# Mutations at the interface of a minibinder for chlorophyllide reductase

The target is chlorophyllide reductase from Hyphomicrobiales, possibly a single domain of it. The site consists mostly of helices, with adjoining loops. The binder has 81 residues and presents a helix and a β-sheet to this surface.

Target sequence: MPFFHRKTALAIVGAAATLMQPFAATALPSTAKGQISVGQVMEMIEKADSSPTARQTLVAYVAGVGEAAGVMVDTIGNGGSRIVSCKNAFRLDTGSVRAALKTGAPRQSTWSETPATPLIVADMVKRAGCRIKN

Starting binder sequence: DSDDSFKISVKFSIKFKKDKNKVGLEFKVKLKIGDKELEFTLKFYYKLFPGVNPEEFVKFLKEAFQAAAKFFLEELKKNAS

Here is the predicted structure of the unmutated complex.
Amino acid sequence: MPFFHRKTALAIVGAAATLMQPFAATALPSTAKGQISVGQVMEMIEKADSSPTARQTLVAYVAGVGEAAGVMVDTIGNGGSRIVSCKNAFRLDTGSVRAALKTGAPRQSTWSETPATPLIVADMVKRAGCRIKN
Amino acid sequence: DSDDSFKISVKFSIKFKKDKNKVGLEFKVKLKIGDKELEFTLKFYYKLFPGVNPEEFVKFLKEAFQAAAKFFLEELKKNAS
């Protein structure tokens, strides 16, 4: 009963391994002091539609900034002195972040050394109409 | 300037737990504003998409929280003085 068998090795390892590896949300550097740079945030905004890594990290970053700022205002206000009062709720999304960064850092050549978060928070606080009692 | 302005300080404590593609983050902040000491805790829970690096993700959240808290307080301090 003659029987011939021939096995051809399937080389499918490369594609599967590539799909399982972590990907960086940003290739751009933080500032020299290790702060999140305008360049990093703008890169994540640009990549968000095509990169799940950039999108999830960006959304969490933006929500985190808004939540931290909101809780701080609520905590200070609950201290009973009304040191801070705001006309409107904080509103923060990728559109307002992009606008704040372009306004605060209009020259792209400065982005790698410009901290992003202070610009985002300053714009959000201004748009909320916050007043500081002195 | 007048030295009657509020003295503002912030302390951060961040706990990070990872379980496969899930990340828990607890961010605790202590505020000292004048003679008042205030404290709050933020808790977040994320189910990460495949390929997201958990350490990078947490780094961005930590810096977002710390930077927002610090720069928000400094902005308020500038406007209060």

All structures and outcomes here are computed predictions, not laboratory measurements. Each variant is compared with the parent sequence, the best design so far, and its mutations are carried forward only where stated. Mutated positions always belong to the binder.

## F65M + A68I + F72Y

In the binder helix, F65 rests on target G64, A68 on target V65, and F72 in a hydrophobic patch that includes target M72, V73 and F90. The variant is predicted to diminish binding sharply. It cannot be placed reliably on the target, so no new contacts can be read. Crowding by isoleucine or burial of the tyrosine hydroxyl may contribute.

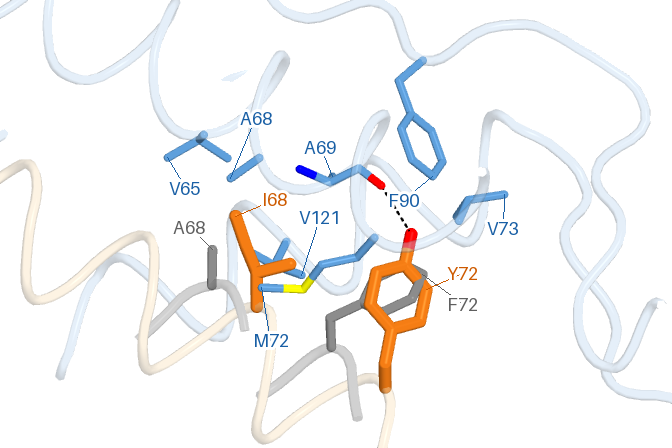
F72Y and A68I, with old side chains in gray, new ones in orange, and target residues including V65, M72 and F90 in blue. The close-ups each come from a single predicted structure, whose polar contacts are dashed; the text counts only contacts that most of the models share.

## K47I + F49A

K47 in strand 3 and F49 in the following loop both make backbone hydrogen bonds to target Q56, and F49 also lies against target P52 and Q56. The pair is expected to hurt. The backbone bonds survive, but alanine loses the ring's packing, a plausible source of the cost.

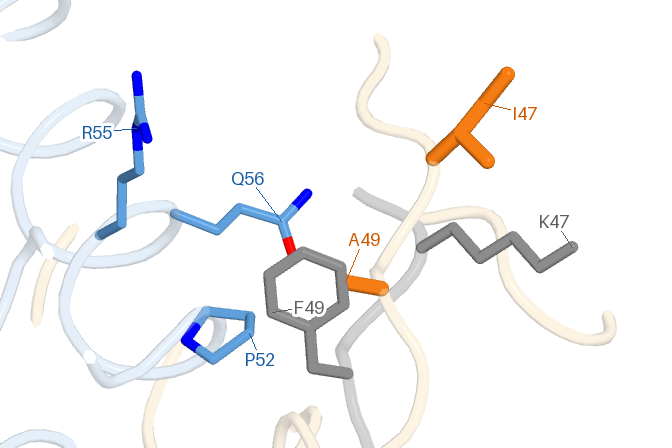
F49A and K47I beside target P52, R55 and Q56.

## F40T + A67G

F40 in strand 3 covers target V71, M72 and T75, while A67 in the helix meets target T117. The variant comes out ahead in the prediction and becomes the parent sequence. T40 still contacts V71 and T75 and adds a hydrogen bond to the latter, whereas G67 only grazes T117. Pairing two threonines may supply the gain, although neither mutation is tested alone.

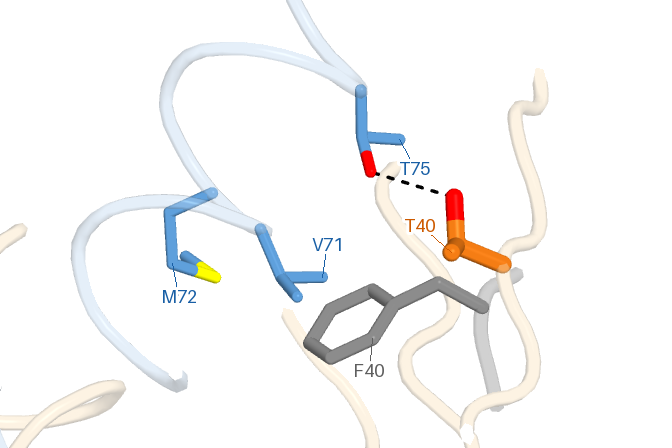
F40T facing target V71, M72 and T75.

## K47F + E56W

K47 bonds through its backbone to target Q56. E56, in the helix, contacts target A24 and A25 and hydrogen-bonds to the backbone of A25 and T26. Predicted binding is essentially unchanged, and the parent sequence stays. F47 keeps its bond, while W56 lies along the same target loop, where added packing may offset the lost hydrogen bonds.

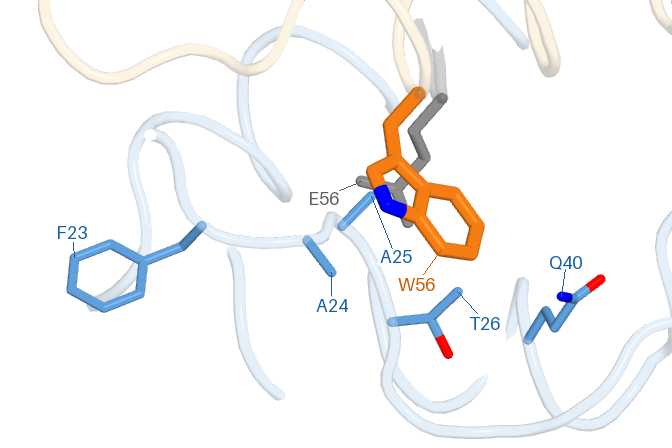
E56W alongside target A24, A25 and T26.

## F6A + Y46N

Loop residue F6 touches target I83, and Y46 in strand 3 just reaches target A60. The combination is computed to be unfavorable. A6 has no lasting contact and N46 only brushes target Q56, suggesting that peripheral hydrophobic packing has some value.

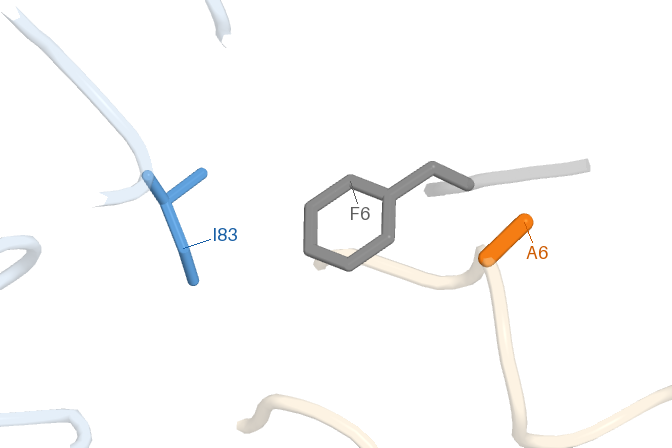
F6A near target I83.

## K47L + E63P

K47 holds its backbone bond to target Q56, while helix residue E63 contacts target I36 and hydrogen-bonds to target T117. The variant comes out far behind in the prediction. L47 preserves the backbone bond, but P63 loses both partners and merely skims target G34. Proline lacks an amide hydrogen and probably also disturbs the helix.

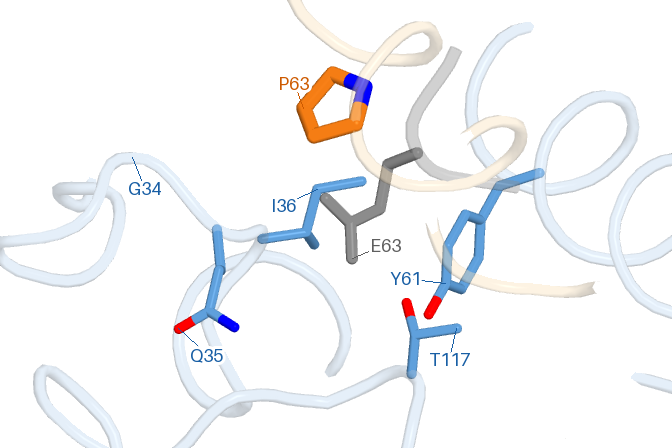
E63P with target G34, I36 and T117.

## K36Y + V52A

K36 in strand 3 hydrogen-bonds to the backbone of target G79, and loop residue V52 sits against target T53. These mutations are expected to hurt considerably. Each new residue makes only marginal contact with the old partner, and the bond from binder T40 to target T75 disappears. The interface seems to loosen at both ends of the strand.

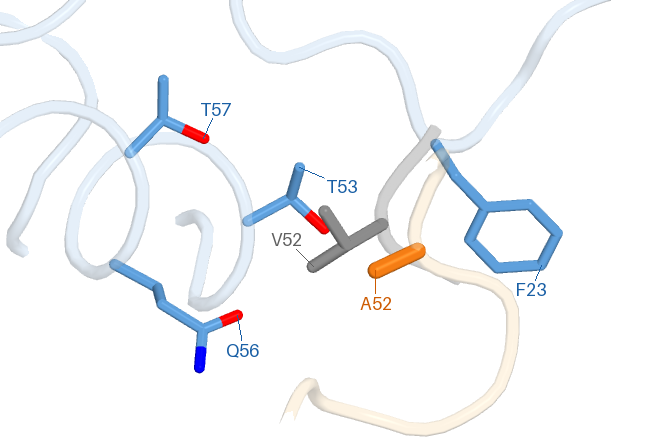
V52A near target F23, T53 and Q56.

## L31I + L48F + G67A

L31 in strand 2 contacts target M72 and T75. Loop residue L48 and helix residue G67 scarcely reach target Q56 and T117, respectively. The variant is predicted to diminish binding. I31 and F48 retain the old contacts and A67 regains packing with T117, so the local contacts do not explain the result. Elsewhere, binder F6 and V10 lose contact with target I83 and M72.

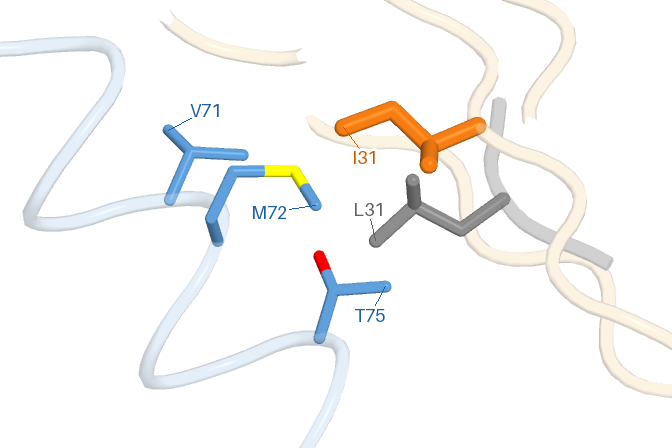
L31I by target V71, M72 and T75, with the old binder superimposed on the new pose.

## F60K + N79D

In the helix, F60 fills a pocket lined by target T26, I36, M44, T57 and Y61, and N79 bonds to the backbone of target C130. The pair is computed to be strongly unfavorable. K60 retains only T57, D79 loses the bond, and the binder shifts. A charged side chain probably suits this largely nonpolar pocket poorly.

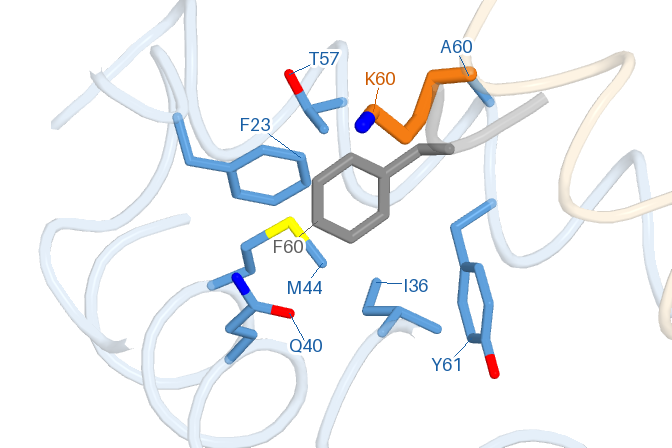
F60K among target I36, M44, T57 and Y61.

## F27K + L76M

F27 in strand 2 lies on target A68, while L76 in the helix contacts target V84 and C130 through I132. In the prediction, this variant falls far behind. M76 keeps the same partners, but K27 makes no stable contact and binder T40 loses its hydrogen bond. Removing the ring from a nonpolar surface is the likelier cause.

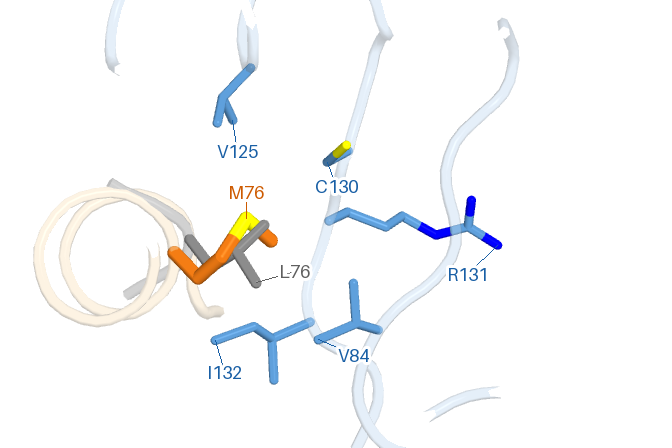
L76M against target V84, C130, R131 and I132.

## L38W + F60A

L38 in strand 3 touches target T75 and G79, and F60 occupies its pocket. The mutations are predicted to diminish binding greatly. W38 keeps only G79, and A60 hardly reaches target T57 and Y61. A methyl group presumably leaves most of the pocket empty.

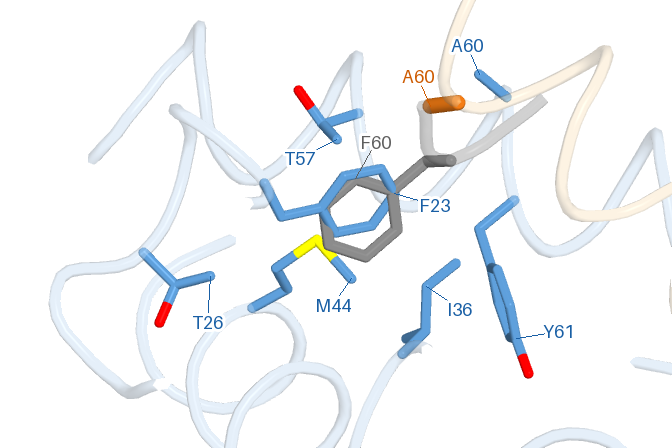
F60A surrounded by target T26, I36, M44, T57 and Y61.

## G51Y + F60N

Loop residue G51 shares a backbone hydrogen bond with target F23, while F60 reaches target I36, M44 and Y61. The variant is expected to hurt severely. Y51 meets target P52 instead, N60 makes only glancing contacts, and the binder moves, losing its backbone bonds to target Q56. Small, polar asparagine is probably a poor substitute for the ring.

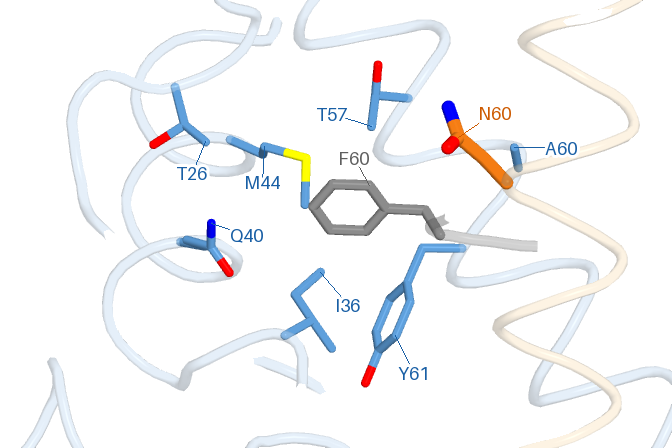
F60N with target I36, M44, T57 and A60.

## G51Y + A69V

G51 bonds to the backbone of target F23, and A69 in the helix touches target M72. This pair comes out behind in the prediction. Y51 trades the bond for packing against F23, and V69 stays on M72, although binder V10 loses that contact. Glycine may allow a loop shape that favors the backbone bond.

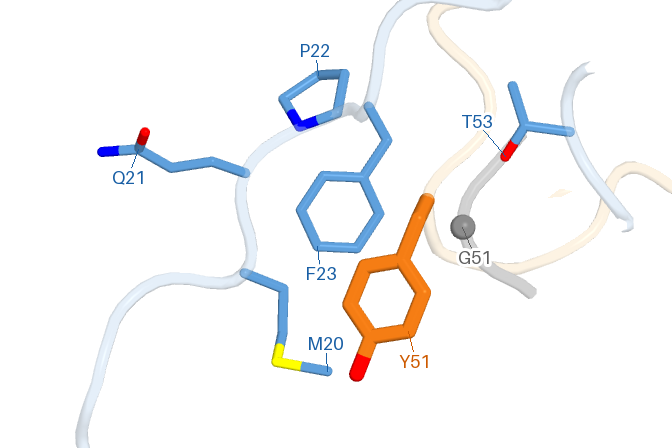
G51Y next to target P22, F23 and T53.

## E56N + E63I

E56 bonds to the backbone of target A25 and T26, and E63 engages target I36 and T117. Replacing both is computed to be highly unfavorable. N56 has no persistent partner, I63 only grazes I36, and the binder is displaced. The glutamates' hydrogen bonds may help position the helix.

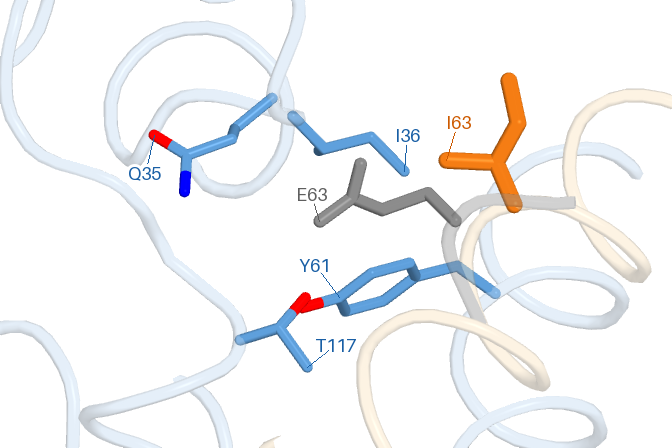
E63I near target Q35, I36 and T117.

## F27D + E63N

F27 rests on target A68, and E63 contacts target I36 and T117. The variant is predicted to diminish binding markedly. N63 keeps the I36 contact and the hydrogen bond to T117, whereas D27 disengages and binder T40 loses its bond. A charge at position 27 again appears poorly tolerated, though losing the charge at 63 could also matter.

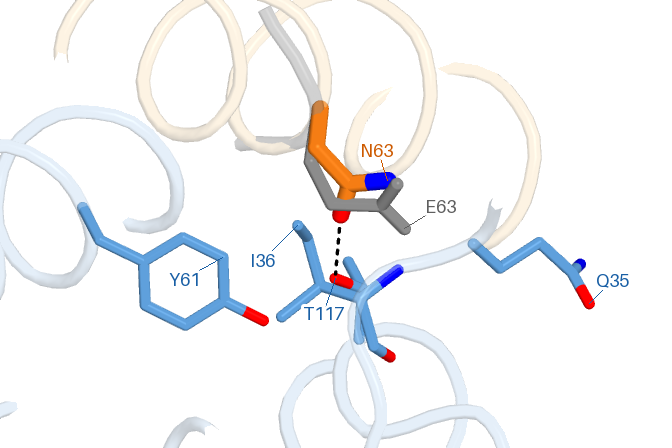
E63N beside target I36, Y61 and T117.

## F44M + F49E + E63D

F44 in strand 3 lies against target E67, F49 contacts target Q56, and E63 engages target I36 and T117. The combination is predicted to boost binding and becomes the parent sequence. M44 has no stable contact, while E49 preserves both the packing and the backbone bond with Q56. D63 keeps its partners and adds a hydrogen bond to the I36 backbone. The shorter acid may fit this spot better, but its effect is not isolated.

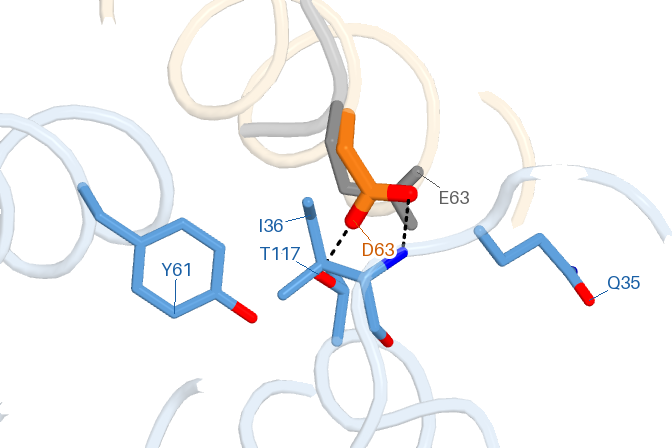
E63D with target Q35, I36 and T117.

## L38F + Y46F

In strand 3, L38 now touches target G79, and Y46 rests on target A60. The variant is computed to be favorable, and both mutations are carried forward. F38 contacts target N78, and F46 stays on A60. Binder I8, F27 and M44 gain contacts with target N134, M72 and E67, respectively, suggesting that the sheet settles more closely onto the target.

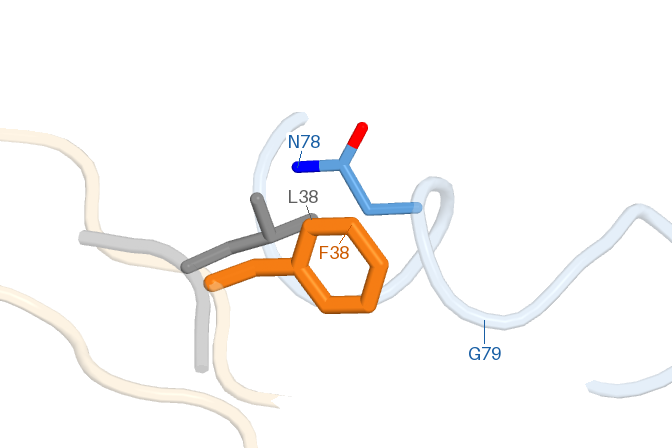
L38F beside target N78 and G79.

## F27H + M44E + F60L

F27 covers target A68, V71 and M72, M44 touches target E67, and F60 fills its pocket. The mutations are expected to hurt substantially. H27 only brushes E67, E44 brings a like charge close to it, and L60 loses target M44 and Y61, among others, as the binder shifts. Repulsion and reduced aromatic packing may both contribute.

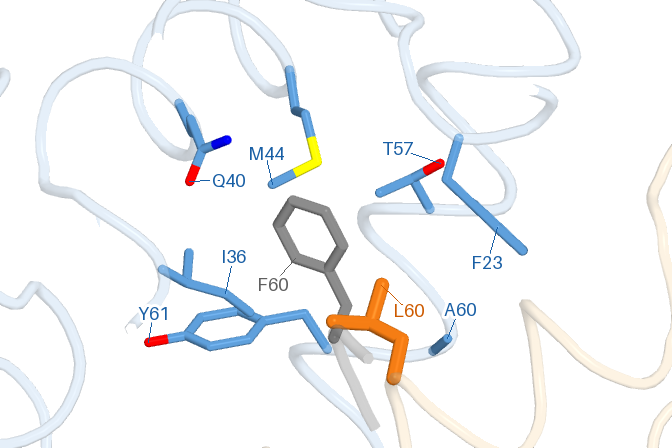
F60L among target I36, M44, T57, A60 and Y61.

## V29G + F60A

V29 in strand 2 contacts target V71, M72 and T75, while F60 sits among target I36, M44 and Y61. The variant comes out far behind in the prediction. G29 has no lasting contact, A60 scarcely meets target A60, and the binder moves. Stripping hydrophobic bulk from both sheet and helix is the probable cause.

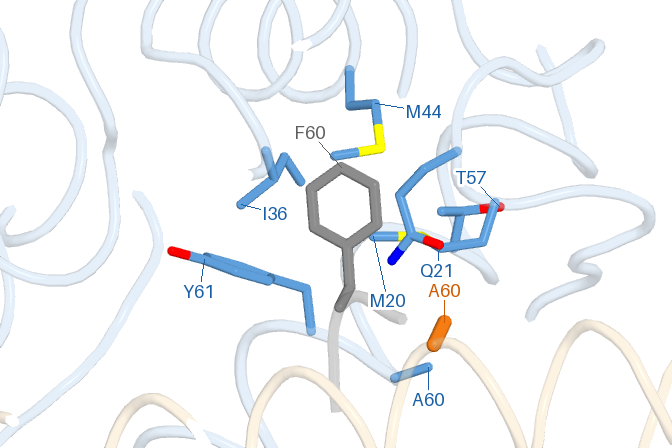
F60A near target I36, M44, A60 and Y61.

## L38F + F40T + F44M + Y46F + F49E + E63D + A67G

The best design overall is the L38F + Y46F variant, which carries all seven retained mutations. It comes out far ahead of the starting binder in the prediction, and its interface is modelled with confidence.

Final binder sequence: DSDDSFKISVKFSIKFKKDKNKVGLEFKVKLKIGDKEFETTLKMYFKLEPGVNPEEFVKFLKDAFQGAAKFFLEELKKNAS

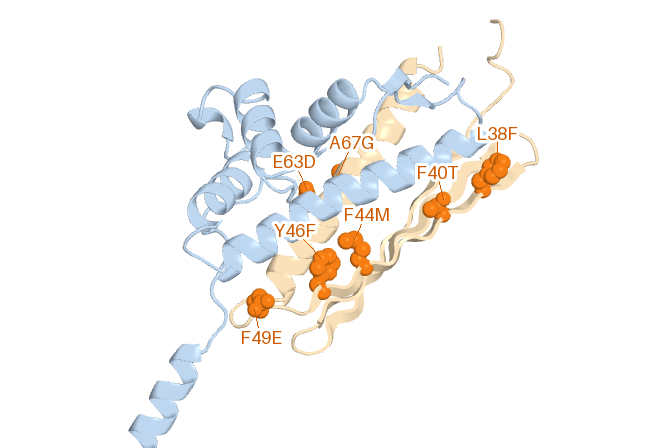
The whole final complex, with the target in pale blue, the binder in pale orange and side chains that differ from the start as orange spheres.

The predictions favor a binder that combines hydrophobic anchors with well-placed hydrogen bonds, although every variant has several mutations and individual roles remain inferences. On the helix, they favor phenylalanine at 60 for the pocket around target I36, M44 and Y61, and retention of F65, small A68 and F72 along the target helix. Acidic residues suit positions 56 and 63, where target loop backbone offers hydrogen bonds. Aspartate is the choice at 63, while tryptophan appears tolerated at 56.

On the sheet, the predictions favor nonpolar F27, V29 and L31 over the target helix around V71, M72 and T75, threonine at 40 to bond with target T75, and phenylalanine at 38 and 46. Binder positions 47 and 49 bond through their backbones and seem to allow some variety, while G51 and V52 are best retained. The changes to avoid are smaller or polar residues at 60, charged or polar residues at 27, proline in the helix at 63, and an acid at 44 facing target E67.